Nanobody edits against ribosomal protein bL27

The starting design was a nanobody of 117 residues, modelled against a strand and neighbouring loops of large ribosomal subunit protein bL27. All structures and binding changes here came from computation, not from the lab. Numbering runs sequentially along each chain, with no antibody scheme.

Target: MAHKKGQGSVKNGRDSKPKRRGVKIYGGQAVKQSGIIVVQCGTKYAPGRFVRRASNDFLYATTAGKVYFDQGGKRVNVTPDDATVTTV

Starting design: QVQLVESGGGLVQPGGSLRLSCAASRSLFNILLMGWYRQAPGKERESVASHFDGGDTLYADSVKGRFTISRDNAKNTVYLQMNSLKPEDTAVYYCTTFDKETHEYSWGQGTQVTVSS

Predicted complex (target, then binder):
């Protein structure tokens, strides 16, 4: 007696989600002035504090500091390393 | 792969001027950023001036009003005009580029600037 269930095979461990592409410097990581933070083919991420958008929509830091994201992860910011940089 | 050659460094008295040049071995078509960094002995390399494709510029606070970055596309060259030089400007100055296709930085070998009486 040979009875095989013909249900499809299932590979375990395939439930990893894609990482967000285009981010080069994640939250909490350091960046230098003019450092590129986000590489993108559009405006998926918006510039926030101490961040500017280049002509090709990449985002870069205007000062050295630590990167953080807000507005649900859509806005990119930098906290300056130098406490004398005004953050008001 | 872009090769970068810096020139124009040297010894100058306080209050003097120098003009650094950085010649690229290829067209700057894919280059998002051309910039200058400097490194003094015992310090980390710091950004001095940057010129982004599209015309944006960015300067370190310590050099604003004294240094000017400019670009000559026909010669594939970027310049750093340094005026009112101070002893604190003494460093090795490096040219750098960021390629918008490969997402990689390239660096020159550096040129020494020494400001001393």

In CDR2, the binder's F52 and L58 lay against target S34 and Y60, while S50 and D56 hydrogen-bonded to those residues, respectively. L32 in CDR1 and F98, K100 and H103 in CDR3 gathered around target F58. The framework met the target loop at K32 and Q33.

The first mutant was Y59H+H103T, and its predicted outcome was a gain of affinity. In CDR2, H59 gave up the tyrosine's backbone hydrogen bond to target Q33, though framework S47 gained a bond to that residue. In CDR3, the smaller T103 left target F58, stayed against V39 and added a backbone hydrogen bond to K24. Framework Y37 also settled against target K32. Neither edit could be credited alone, and both went into the working design.

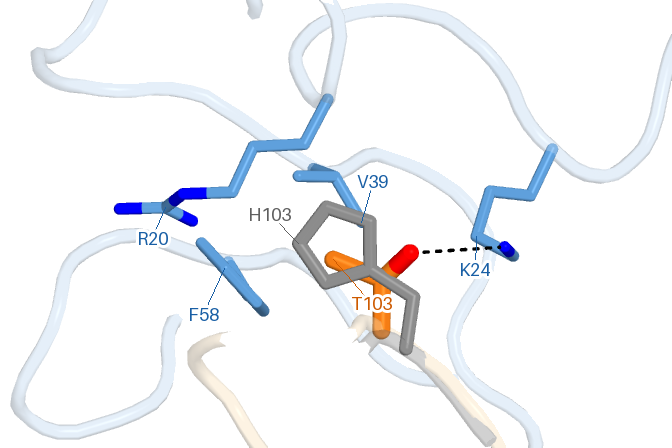
H103T near target K24, V39 and F58, with the old side chain gray, the new one orange and the target's residues blue. Throughout, dashed lines are the polar contacts of just the one model drawn; the text counts only contacts that most of the models share.

With D56I+E101Q+Y105M, predicted binding got worse. Isoleucine could not maintain the aspartate's hydrogen bond to target Y60, and methionine lost the bond that CDR3's Y105 made to the backbone of target I36. Position 101 made no lasting contact either way. The missing polar bonds were the likely cost, and the edits were dropped.

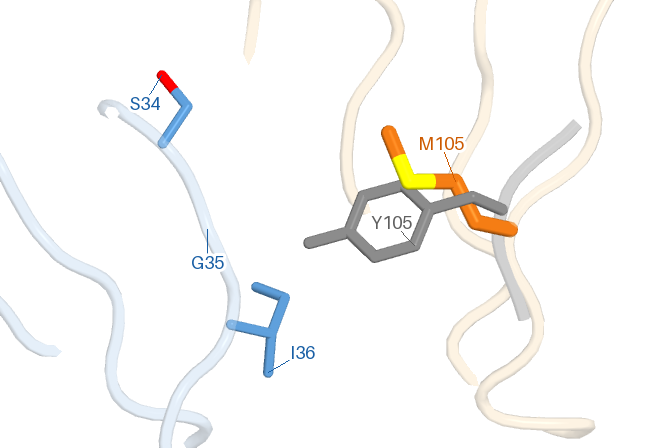
Y105M beside target S34, G35 and I36.

The F98A+K100R mutant showed sharply reduced binding in the model, which could not place it reliably. F98 had rested on target I36 and F58, and K100 on F58. Alanine probably left that hydrophobic patch uncovered, although the arginine may have contributed.

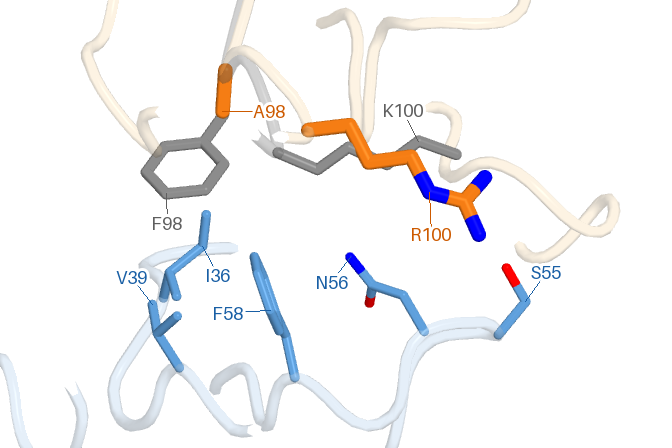
F98A and K100R near target I36, V39, N56 and F58.

For F52W+H59D, predicted binding strength shrank greatly. W52 kept the phenylalanine's contacts with target S34 and Y60 and also reached I36 and A54. D59 made a backbone hydrogen bond to target Q33, which the histidine had only grazed. Binder S47 lost its bond to Q33, but the contacts did not explain so large a fall.

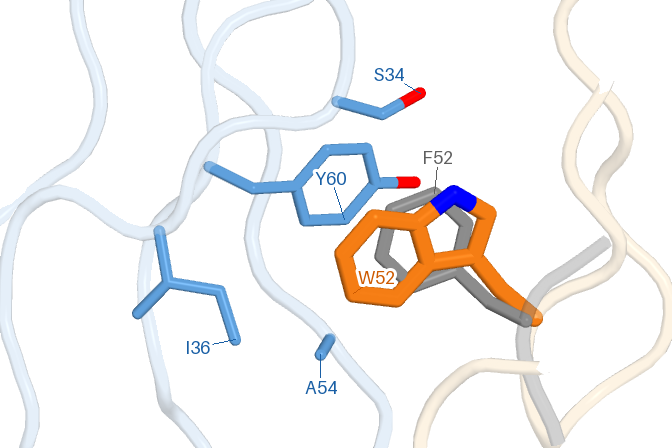
F52W among target S34, I36, A54 and Y60.

Between the working design and F52S+L58T, the former was by far the better predicted binder. The mutant had no dependable pose. Both edits put small polar side chains where larger hydrophobic ones had covered target S34 and Y60, which plausibly removed much of CDR2's support.

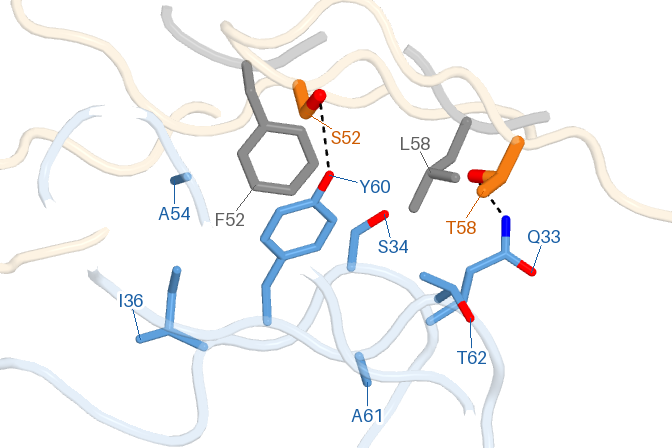
F52S and L58T near target Q33, S34, Y60 and T62.

The prediction for L32N+F98Y+Y105W was a large loss of affinity. The binder shifted, and its framework lost bonds to target K32 and Q33. N32 left target A54, stayed on F58 and made a backbone hydrogen bond to N56. Y98 exchanged target I36 for V39, while W105 lay against K24 and V39 without the tyrosine's bond to I36. The new contacts apparently did not make up for those displaced.

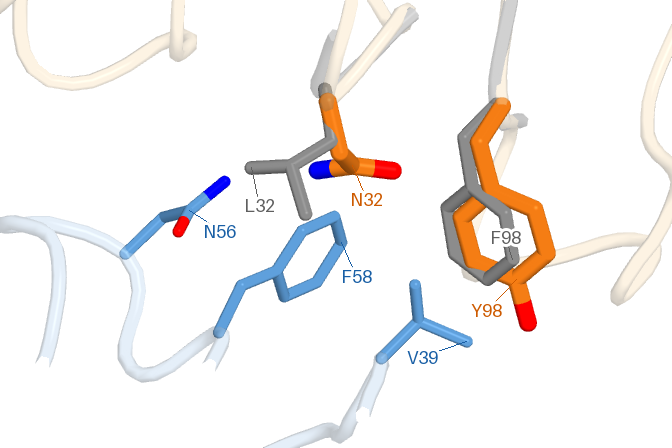
L32N and F98Y near target V39, N56 and F58, with the old binder laid onto the new pose.

When it came to L32Y+L58F, predicted binding got much worse, and no reliable pose emerged. L32 had fitted against target A54, N56 and F58, and the binder's L58 against Q33, S34, Y60 and T62. Rigid aromatic rings may have suited these sites less well than branched leucines.

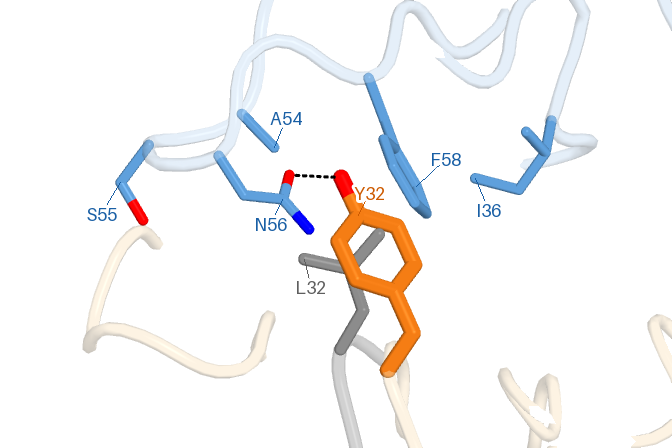
L32Y near target A54, S55, N56 and F58.

The G54A+D56N+E101K mutant showed improved binding in the model. In CDR2, A54 only brushed target S55, as the glycine had, and N56 preserved the hydrogen bond to target Y60. K101 made no steady contact, while T103 now also reached target F58. The edits removed two negative charges and added a positive one, but the contacts offered no clear reason for the gain. All three joined the working design.

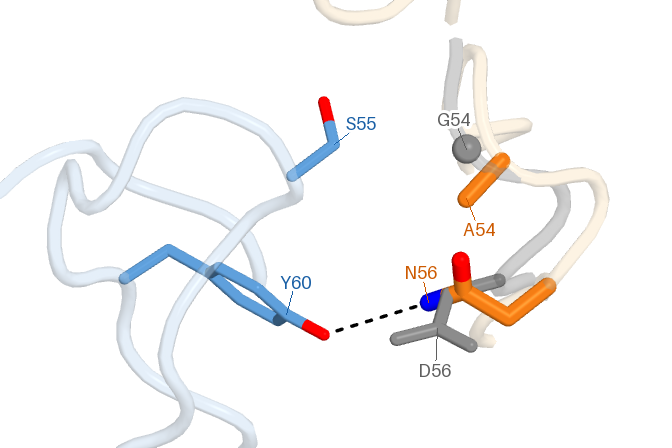
G54A and D56N beside target S55 and Y60.

For L32M+N56Y+T103F, expected binding strength fell steeply, leaving no trustworthy pose. Methionine replaced the leucine on target A54 and F58. Large rings replaced both the asparagine bonded to target Y60 and the compact threonine beside K24, V39 and F58. Crowding was possible, but no single edit could be blamed.

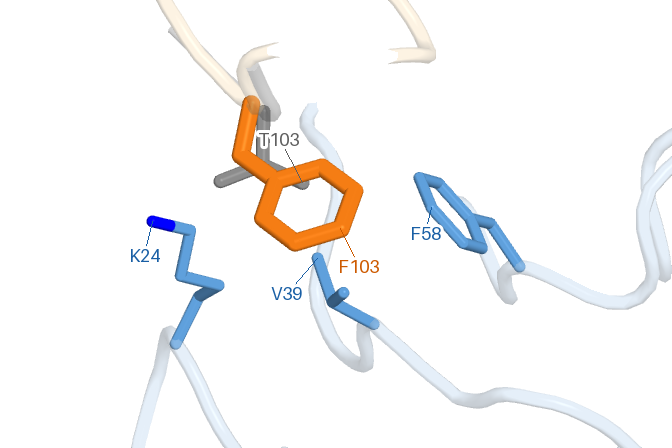
T103F near target K24, V39 and F58, with the mutant laid onto the earlier design's pose.

Set against S50G+F98D, the working design was much the stronger predicted binder. The mutant could not be placed with confidence. Glycine removed the hydroxyl available to target S34, and aspartate brought a charge to the hydrophobic I36 and F58. Either change could have undermined the interface.

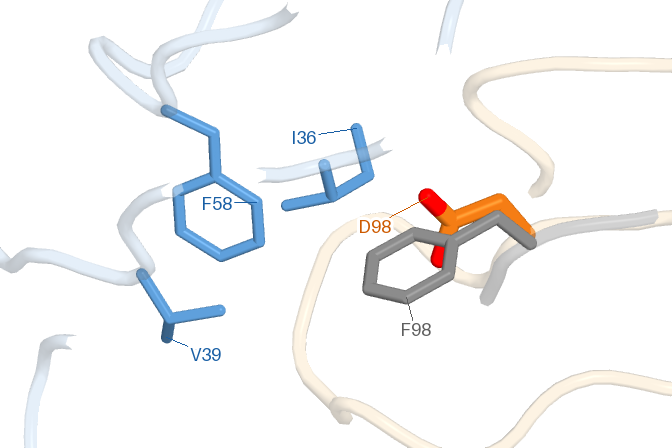
F98D near target I36, V39 and F58, with the mutant laid onto the earlier design's pose.

For K100V+T103S, the predicted outcome was a large loss of affinity. V100 pressed against target F58, which the lysine by then only skimmed. S103 lost the backbone hydrogen bond to target K24 and the contact with F58, and hardly reached V39. Threonine's methyl group may have helped seat this part of CDR3.

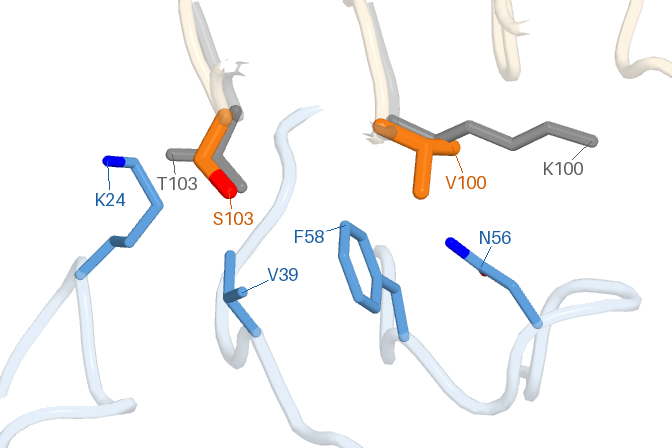
K100V and T103S near target K24, V39, N56 and F58.

With A54N+K100L+Y105E, predicted binding became far worse. L100 made closer contact than the lysine, resting on target S55 and F58. However, N54 lost the alanine's light touch on target S55, E105 lost the bond to the I36 backbone, and the binder's N56 let go of target Y60. Added hydrophobic contact seemed a poor exchange for those hydrogen bonds.

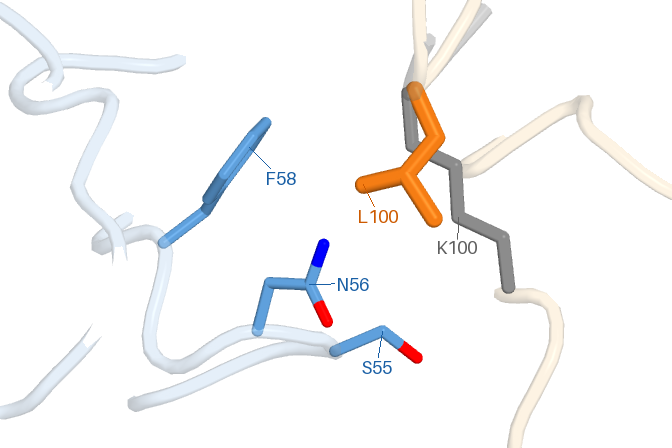
K100L beside target S55, N56 and F58.

The L32W+D53Y mutant showed greatly reduced predicted binding and had no convincing pose. Tryptophan was much bulkier than the leucine on target A54 and F58, and tyrosine replaced the CDR2 aspartate bonded to target S55. This edge of the site may have lacked room for them.

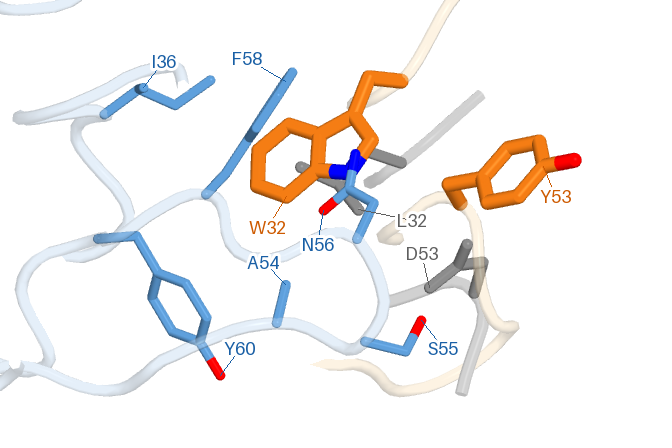
L32W and D53Y near target A54, S55, N56 and F58.

For L32F+T103V, modelled binding strength dropped sharply. F32 kept the leucine's contacts and added target I36 and N56. V103 lay against target R20, K24 and V39, and binder E104 gained a salt bridge to R20. Yet position 103 lost its backbone bond to K24 and its contact with F58, and binder D53 lost its bond to target S55. Those losses may have outweighed the extra contacts.

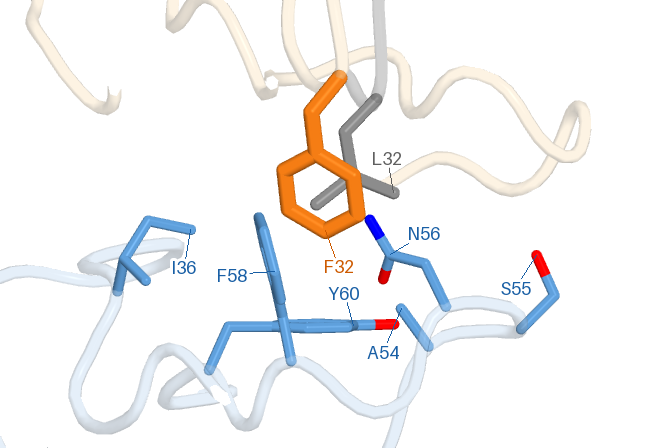
L32F among target I36, A54, N56 and F58.

Of the working design and F52L+L58E+T103L, the former was predicted to bind far better. No reliable pose was found for the mutant. It removed a ring and introduced a charge where the binder covered target S34 and Y60, and enlarged the side chain beside V39. Poorer CDR2 packing was one plausible cause.

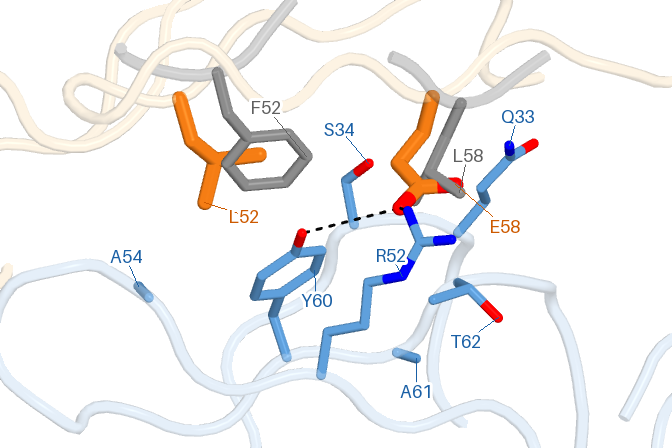
F52L and L58E near target Q33, S34, A54 and Y60.

The prediction for L33R+S50T was a large loss of affinity, with the pose left uncertain. Arginine put a long, charged side chain where CDR1's L33 touched target I36. Threonine kept a hydroxyl for target S34, but its extra methyl may have crowded the site.

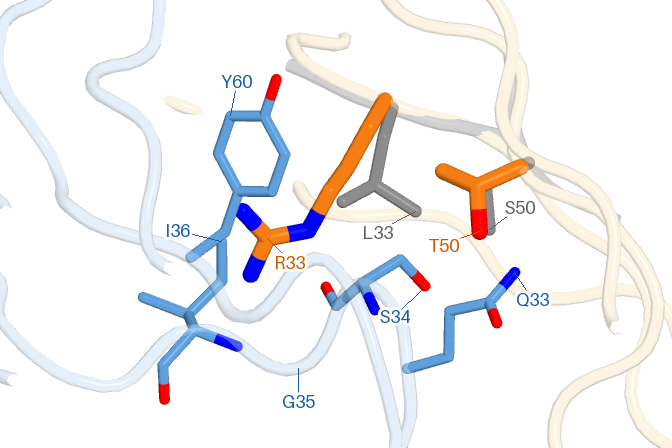
L33R and S50T near target S34, I36 and Y60, with the mutant laid onto the earlier design's pose.

The best design overall carried G54A+D56N+Y59H+E101K+H103T. It was predicted to bind better than the start, with moderate confidence in its interface.

Final design: QVQLVESGGGLVQPGGSLRLSCAASRSLFNILLMGWYRQAPGKERESVASHFDAGNTLHADSVKGRFTISRDNAKNTVYLQMNSLKPEDTAVYYCTTFDKKTTEYSWGQGTQVTVSS

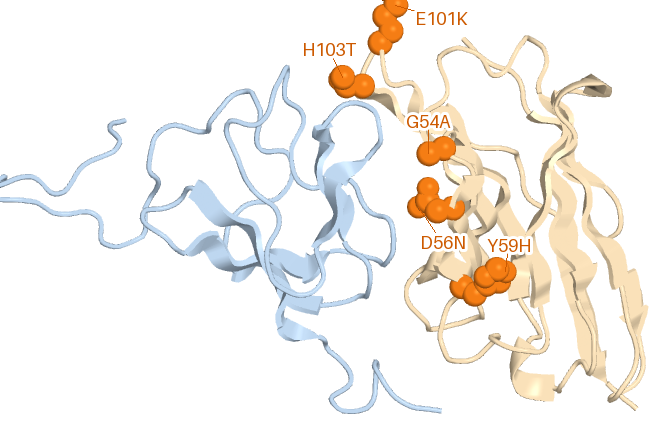
The final complex, with the target pale blue, the binder pale orange and the side chains that differ from the start as orange spheres.

The predictions favored hydrophobic cover on two target patches, though every edit came with others, so individual preferences remained inferences. Around target I36 and F58, they favored leucines at binder positions 32 and 33 and phenylalanine at 98. Over target S34 and Y60, they favored phenylalanine at binder position 52 and leucine at 58.

Around that core, they favored hydrogen bonds from the binder's S50 to target S34, D53 to S55, N56 to Y60 and Y105 to the I36 backbone. A compact threonine suited position 103, beside target K24 and V39, and the framework held the loop at target K32 and Q33. The changes to avoid, on these predictions, were larger rings at 32 or 52, small or charged replacements in the hydrophobic core, and extra packing gained at the expense of those hydrogen bonds.